Scientist: The target is a haem-NO-binding protein from Rhodobacterales: MKGVVFVELIRMAESVMGEEAVDDILESVDLESDGAFSVVGNYPCSELMALVDAFGTYLDAPVDALQAKFGHWMFARFVEGYPAFFEGKHDGFDMLDSIENEVHVEVRKLYPEVELPTFATERPGEGQLKMVYASERPLQHFCRGMLESCMDHFGHTYTVDMQESSAQGQHRAEFLVQKVA
The starting minibinder is: SMRAFYRKLYERVKENPDEETAIAIFLILIFFLLFGDDDDDDDEEANILPFEVLDFVSRVYEELRRRRRQ

Co-folded model of the target and the binder:
Amino acid sequence: MKGVVFVELIRMAESVMGEEAVDDILESVDLESDGAFSVVGNYPCSELMALVDAFGTYLDAPVDALQAKFGHWMFARFVEGYPAFFEGKHDGFDMLDSIENEVHVEVRKLYPEVELPTFATERPGEGQLKMVYASERPLQHFCRGMLESCMDHFGHTYTVDMQESSAQGQHRAEFLVQKVA
Amino acid sequence: SMRAFYRKLYERVKENPDEETAIAIFLILIFFLLFGDDDDDDDEEANILPFEVLDFVSRVYEELRRRRRQ
């Protein structure tokens, strides 16, 4: 995973529990990086999961909730850094559709051998979007957090139903998003 | 390679600068920053390139939006 993800997770954790508590946790977790992450580095997803677990233990908070909170955090960072892409009259469903549709079409043209996690979308009914996350990485609740922030950013009122179906190192979640008037 | 992929994304925006292309490439770059495959490549240039392309695409998009408002 890119080092920027780790740098931002640590920044979020510091905002919640303070620098001293985060430093203590980083000392207690056996990381190959020793908790020293560079924005441009590459690090195993297992180190991200170890940090989330350790922060969850300290906060007495579920790992899934922390991942979703981190999804909200990361979305806010992209809005803050690149606000022009989040302006205008797009609705949240169009942005969610564009992630899978644009990524699949363009990536297959330019790099046909690359393997990617999938975010397949469909419109099963009026005011509904279904998104399916599938990956070897257990980031389905991070994905939920990003999805929620996208819907919130465009001012929707909505519900999200999440159905998990993970097995044998494949993590899968189905999100049914329903706009509410 | 990931370096060649990022260069092709850059060239696509440079050769055909329009708002839809810029948005698509932005989303692809964000996607790869968050969920992309972790190559064993420790080359700093390869790891820096997606940020350089992202900054370029952002500047192109802002310029296109500015011209549309005029």
All structures and mutation effects here are computed predictions, not measurements.

What does I30R/L54I do to the binder? I30 rests against the target's F78, and L54 against its Y82.

Colleague: It is predicted to impair binding severely, leaving no reliable placement on the target. Arginine probably brings an unwelcome charge to an aromatic surface, though L54I may contribute.

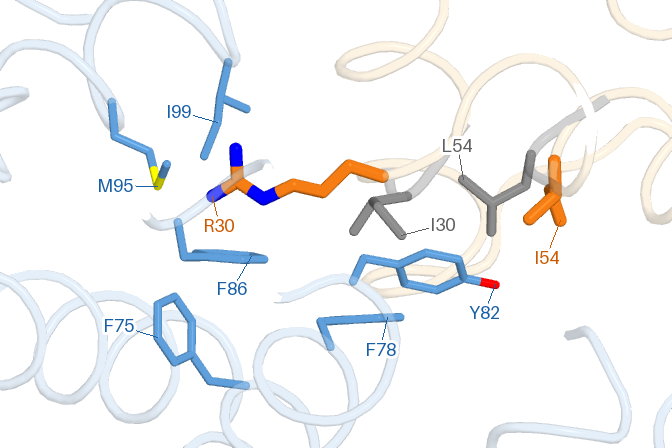
I30R/L54I laid onto the earlier design's pose near F78 and Y82, with old side chains gray, new ones orange and target residues blue. The close-ups each come from a single predicted structure, whose polar contacts are dashed; the discussion ignores those that don't recur across predictions.

Scientist: And F35T/N47L? F35 lies among the target's P117, F119, L139 and F142, while N47 hydrogen-bonds to its K2, N42 and V40 backbone.

Colleague: That mutant is a far poorer predicted binder, with no dependable pose. Threonine is probably too small to replace the ring, and leucine's side chain cannot hydrogen-bond.

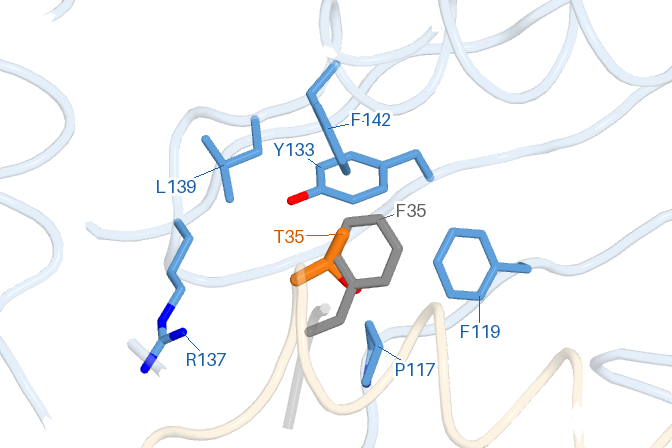
F35T beside the target's P117, F119, L139 and F142.

Scientist: What about D55Q/Y61W? D55 grazes the target's Y82, and Y61 covers its A84 and F85.

Colleague: Predicted binding worsens. W61 keeps those neighbours and hydrogen-bonds to A84's backbone, but the binder's M2, I23 and A24 lose contacts. The larger ring may shift the binder.

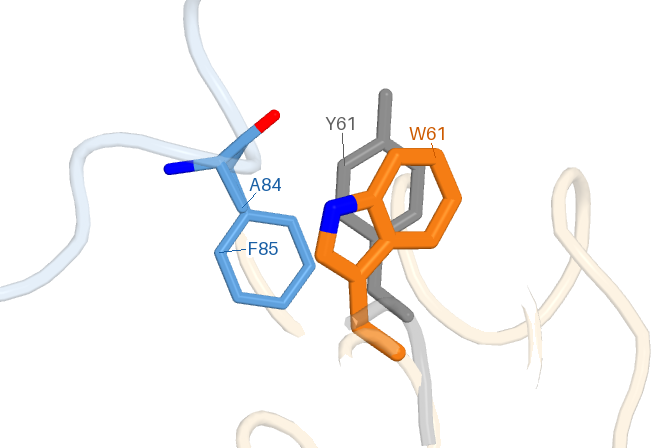
Y61W beside the target's A84 and F85.

Scientist: Take S1G/K8A/A24S/G36Y. S1 and G36 skim the target's Y111 and R137, K8 meets its L110, and A24 its E102.

Colleague: Predicted binding is essentially unchanged. S24 hydrogen-bonds to E102 and Y36 reaches the target's V114 and L116, while the binder's F35 loses P117. Gains and losses may cancel.

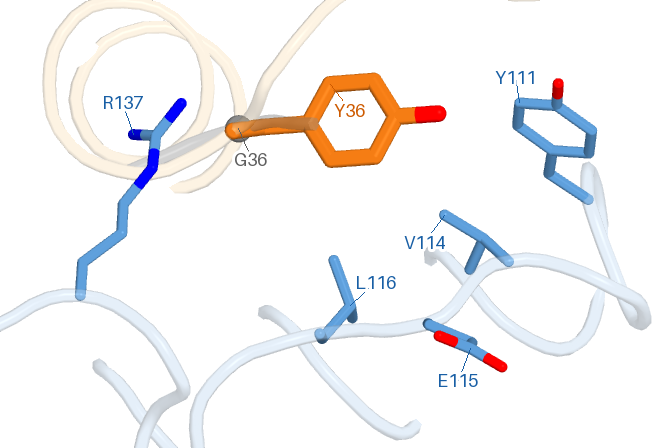
G36Y near the target's V114 and L116.

Scientist: How about F5I/F51W? F5 touches the target's V107, L110 and Y111, and F51 its V4, V39 and V40.

Colleague: It is predicted to impair binding greatly. I5 retains only Y111, and both W51 and the binder's N47 lose V40. Isoleucine may reach too little, while tryptophan may disturb its neighbours.

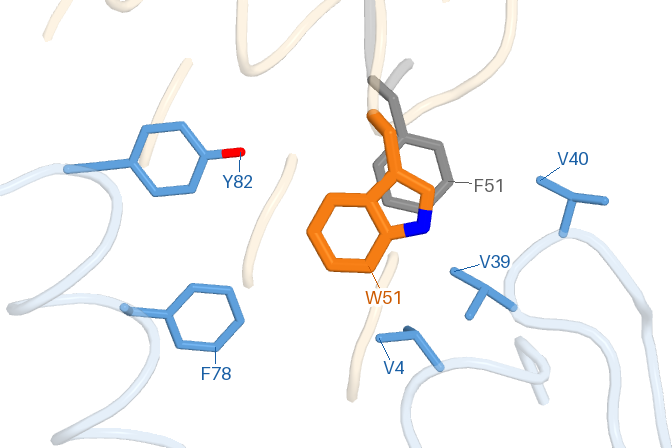
F51W beside the target's V4, V39 and V40.

Scientist: And L33Y/Y61R? L33 brushes the target's K2 and V5, and Y61 lies on its A84 and F85.

Colleague: This is a much poorer predicted binder, whose position is uncertain. Tyrosine might crowd position 33, or arginine might replace the ring at 61 badly.

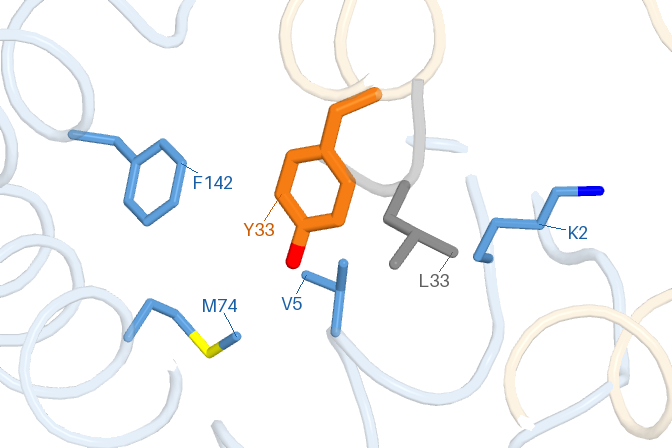
L33Y laid onto the earlier design's pose near the target's K2, V5, M74 and F142.

Scientist: What happens with I23A/D39L? I23 contacts the target's F85, and D39 has no steady partner.

Colleague: Predicted binding stays about level. A23 hardly reaches F85 and L39 finds no lasting contact, suggesting that isoleucine contributes little here.

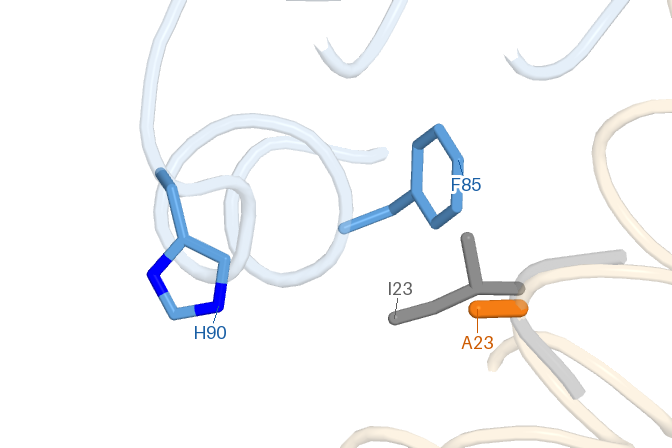
I23A near the target's F85 and H90.

Scientist: Consider F26Y/L34I. F26 sits among the target's Y82, F85 and F86, and L34 against its F78, F142 and M146.

Colleague: Predicted binding falls steeply. Y26 keeps its partners, while I34 loses M146 and gains a backbone hydrogen bond to the target's R137. Those contacts scarcely explain the drop; burying tyrosine's hydroxyl might.

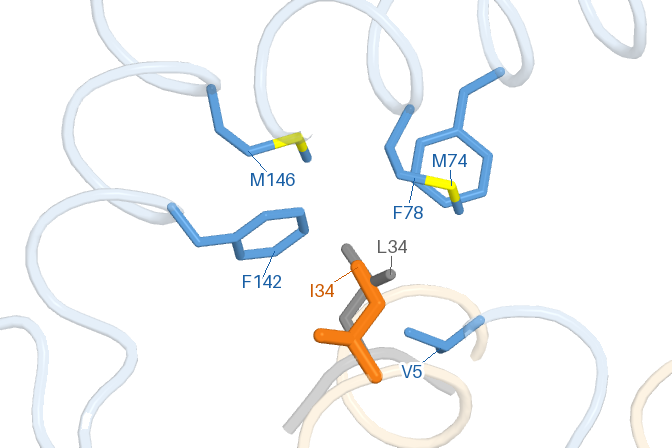
L34I beside the target's F78, F142 and M146.

Scientist: And S1T/A24K/F26Y/D37Y? S1 and D37 lightly touch the target's Y111 and R137, A24 meets its E102, and F26 that aromatic cluster.

Colleague: The mutant is a far poorer predicted binder. Y37 lies against the target's E115 and R137, but K24 leaves E102 and Y26 loses F86. F26Y recurring casts suspicion on the hydroxyl, without isolating it.

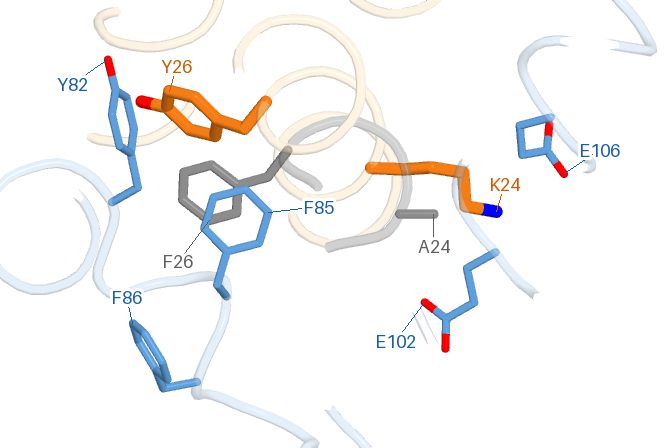
F26Y and A24K near the target's Y82, F85, F86, E102 and E106.

Scientist: What of D37Y/F51S? D37 grazes the target's R137, and F51 covers its V4, V39 and V40.

Colleague: It is predicted to impair binding heavily, and no trustworthy pose emerges. Serine would leave those valines exposed, and removing an acid near R137 may also hurt.

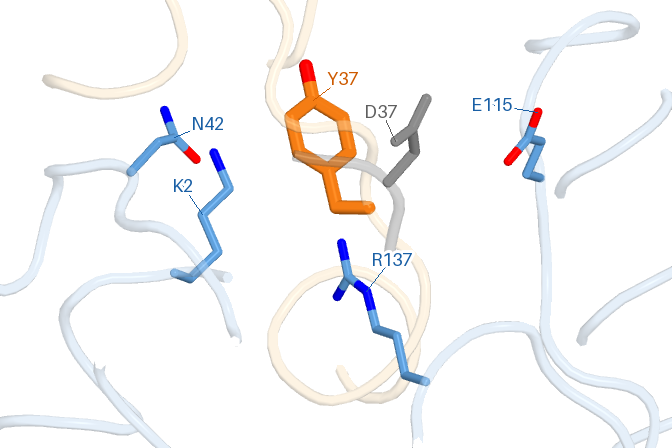
D37Y near the target's E115 and R137.

Scientist: And D38S/L54Y? D38 skims the target's K2 and N42, and L54 leans on its Y82.

Colleague: Predicted binding is much worse, with the placement unresolved. Tyrosine may not fit leucine's space, or the lost charge near K2 may matter.

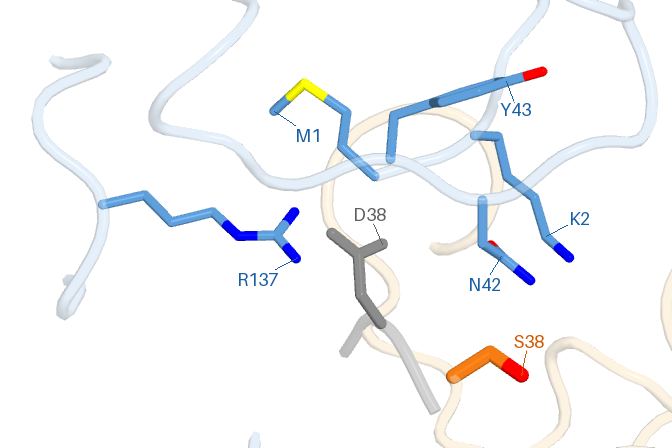
D38S near the target's K2, N42 and R137.

Scientist: How does I23F/I48S fare? I23 touches the target's F85, and I48 its V40.

Colleague: It is predicted to improve binding and becomes the best design so far, so both mutations carry forward. F23 keeps F85 and adds the target's H90 and M95, while S48 almost lets go of V40. The ring's wider reach is the likelier cause.

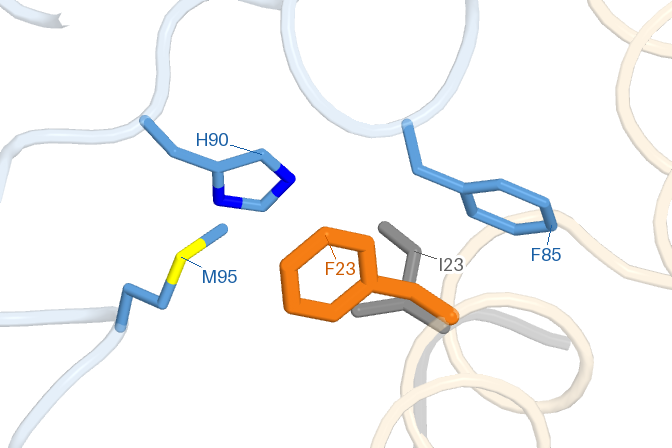
I23F beside the target's F85, H90 and M95.

Scientist: On that design, what about F26I/I28W/G36H/S48Y? F26 meets the target's aromatic cluster, and I28 its E102, V103 and E106. G36 brushes its M1, L116 and R137, and S48 its V40.

Colleague: That is a poorer predicted binder. I26 keeps only F85, W28 shifts toward the target's V107 and L116, and the binder's R12 loses its salt bridge to E106. Y48 regains V40, apparently without making up for these losses.

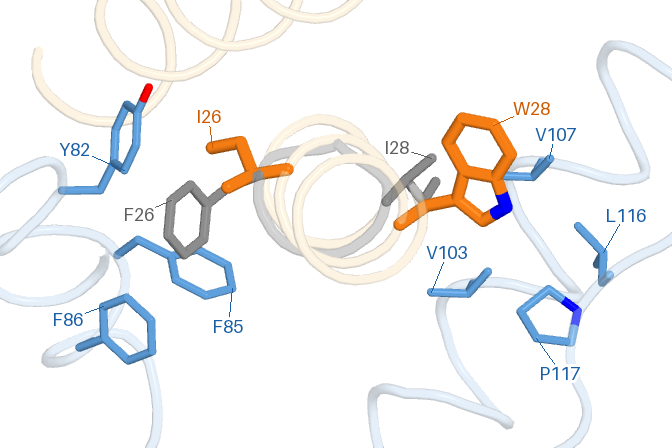
I28W and F26I near the target's Y82, F85, F86, V103, V107 and L116.

Scientist: And K8E/I30R/G36H/D37E? K8 touches the target's L110 and I30 its F78. G36 makes only glancing contacts, and D37 now forms a salt bridge with the target's R137.

Colleague: Predicted binding deteriorates sharply, and the model cannot settle on a pose. Both I30R mutants behave this way, consistent with a cost for burying charge, although neither carries it alone.

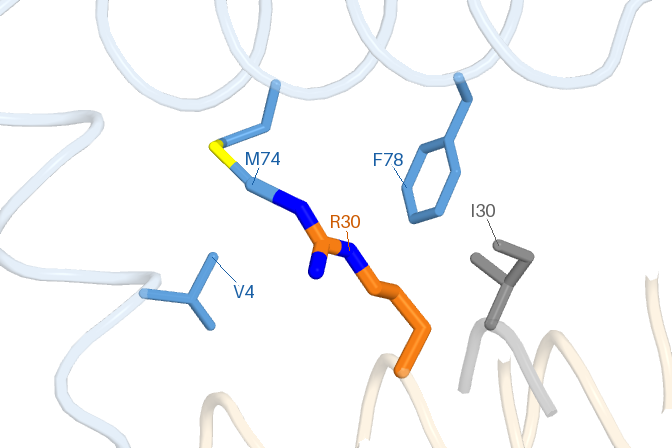
I30R near the target's V4, M74 and F78.

Scientist: What about M2I/K8N/L34I/E62V? M2 contacts the target's Y111, K8 its L110, and L34 its F78 and F142, while E62 grazes its A84.

Colleague: It makes little predicted difference, and each replacement keeps those neighbours. L34I seems tolerable here, which points further toward F26Y in their earlier pairing.

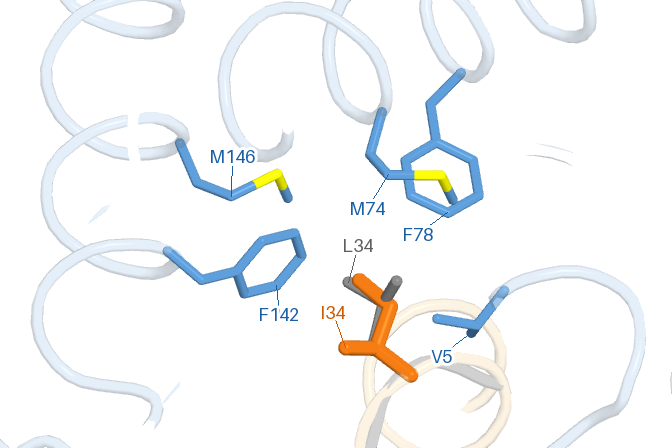
L34I near the target's M74, F78 and F142.

Scientist: And F23L/F26V/F32Y/N47W? F23 touches the target's F85, H90 and M95, F26 its aromatic cluster, and F32 its V107. N47 hydrogen-bonds to its K2 and N42.

Colleague: It is a far poorer predicted binder, lacking a credible pose. Smaller residues at 23 and 26 probably leave gaps, and tryptophan is unlikely to reproduce asparagine's polar contacts.

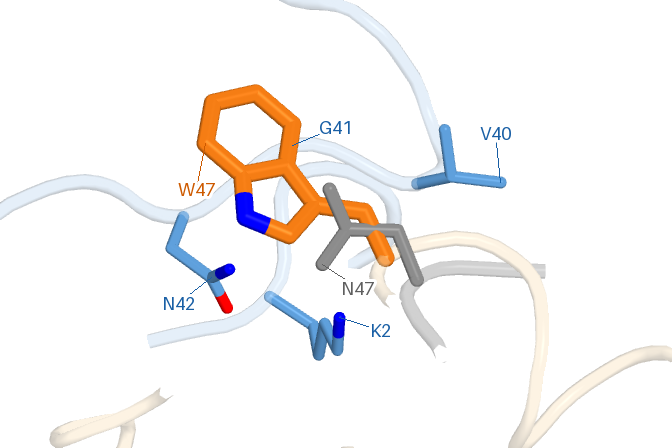
N47W near the target's K2, V40, G41 and N42.

Scientist: What does M2E/F31Q/G36Y/P50M do? M2 touches the target's Y111, and F31 its I99, V103, L116, P117 and F119. G36 skims its M1, L116 and R137, and P50 its K2.

Colleague: It is predicted to improve binding greatly, and all four mutations are kept. The target's K2 now forms a salt bridge with E2 and lies against M50 and Y36, which also meets the target's V114 and hydrogen-bonds to Y111. Q31 retains only V103 and F119. Surrounding K2 may explain the gain, but no mutation is isolated, and G36Y appeared earlier with no net benefit.

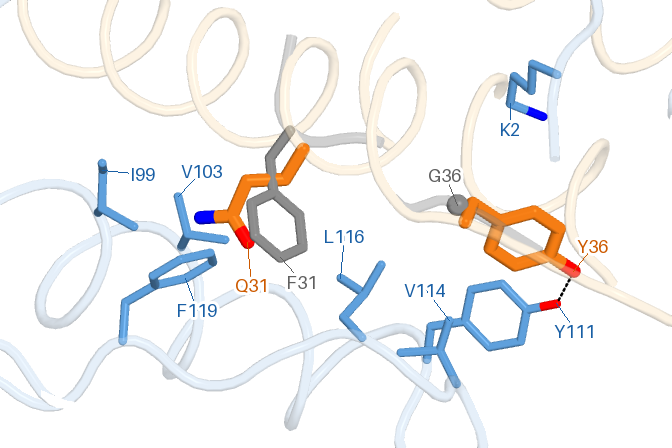
F31Q and G36Y near the target's K2, V103, Y111, V114 and F119.

Scientist: Which design is best overall?

Colleague: That one, M2E/I23F/F31Q/G36Y/I48S/P50M relative to the start. It is a far better predicted binder, with a confidently modelled interface: SERAFYRKLYERVKENPDEETAFAIFLILIQFLLFYDDDDDDDEEANSLMFEVLDFVSRVYEELRRRRRQ

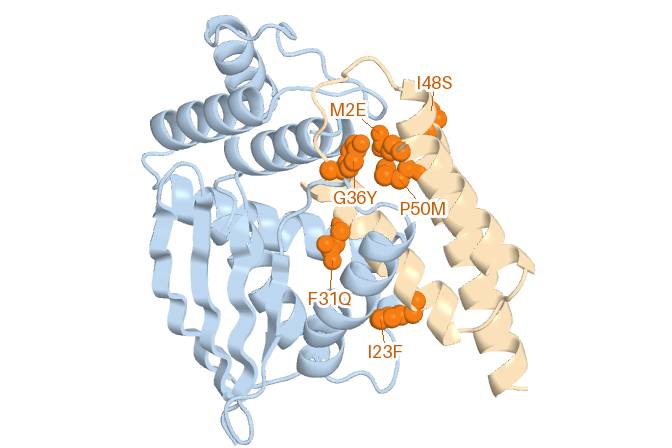
The final complex, with the target pale blue, the binder pale orange and side chains that differ from the start as orange spheres.

Scientist: What does this target want from a binder?

Colleague: The predictions favor a hydrophobic central helix, though mutations come in groups, so individual preferences are inferred. They point to phenylalanine at binder positions 23 and 26 against the target's F85 region, aliphatic residues at 30 and 34 against its F78, and F35 among its F119, L139 and F142. On the flanking helices, the binder's F5, F51, L54 and Y61 cover further nonpolar patches.

Around these, they favor polar partners: the binder's N47 for the target's N42 and V40 backbone, R12 for its E106, D37 for its R137, and E2, with Y36 and M50 alongside, for its K2. They argue against charge at 30, tyrosine or smaller residues at 26, small polar residues at 35 or 51, and hydrophobic replacements at 47.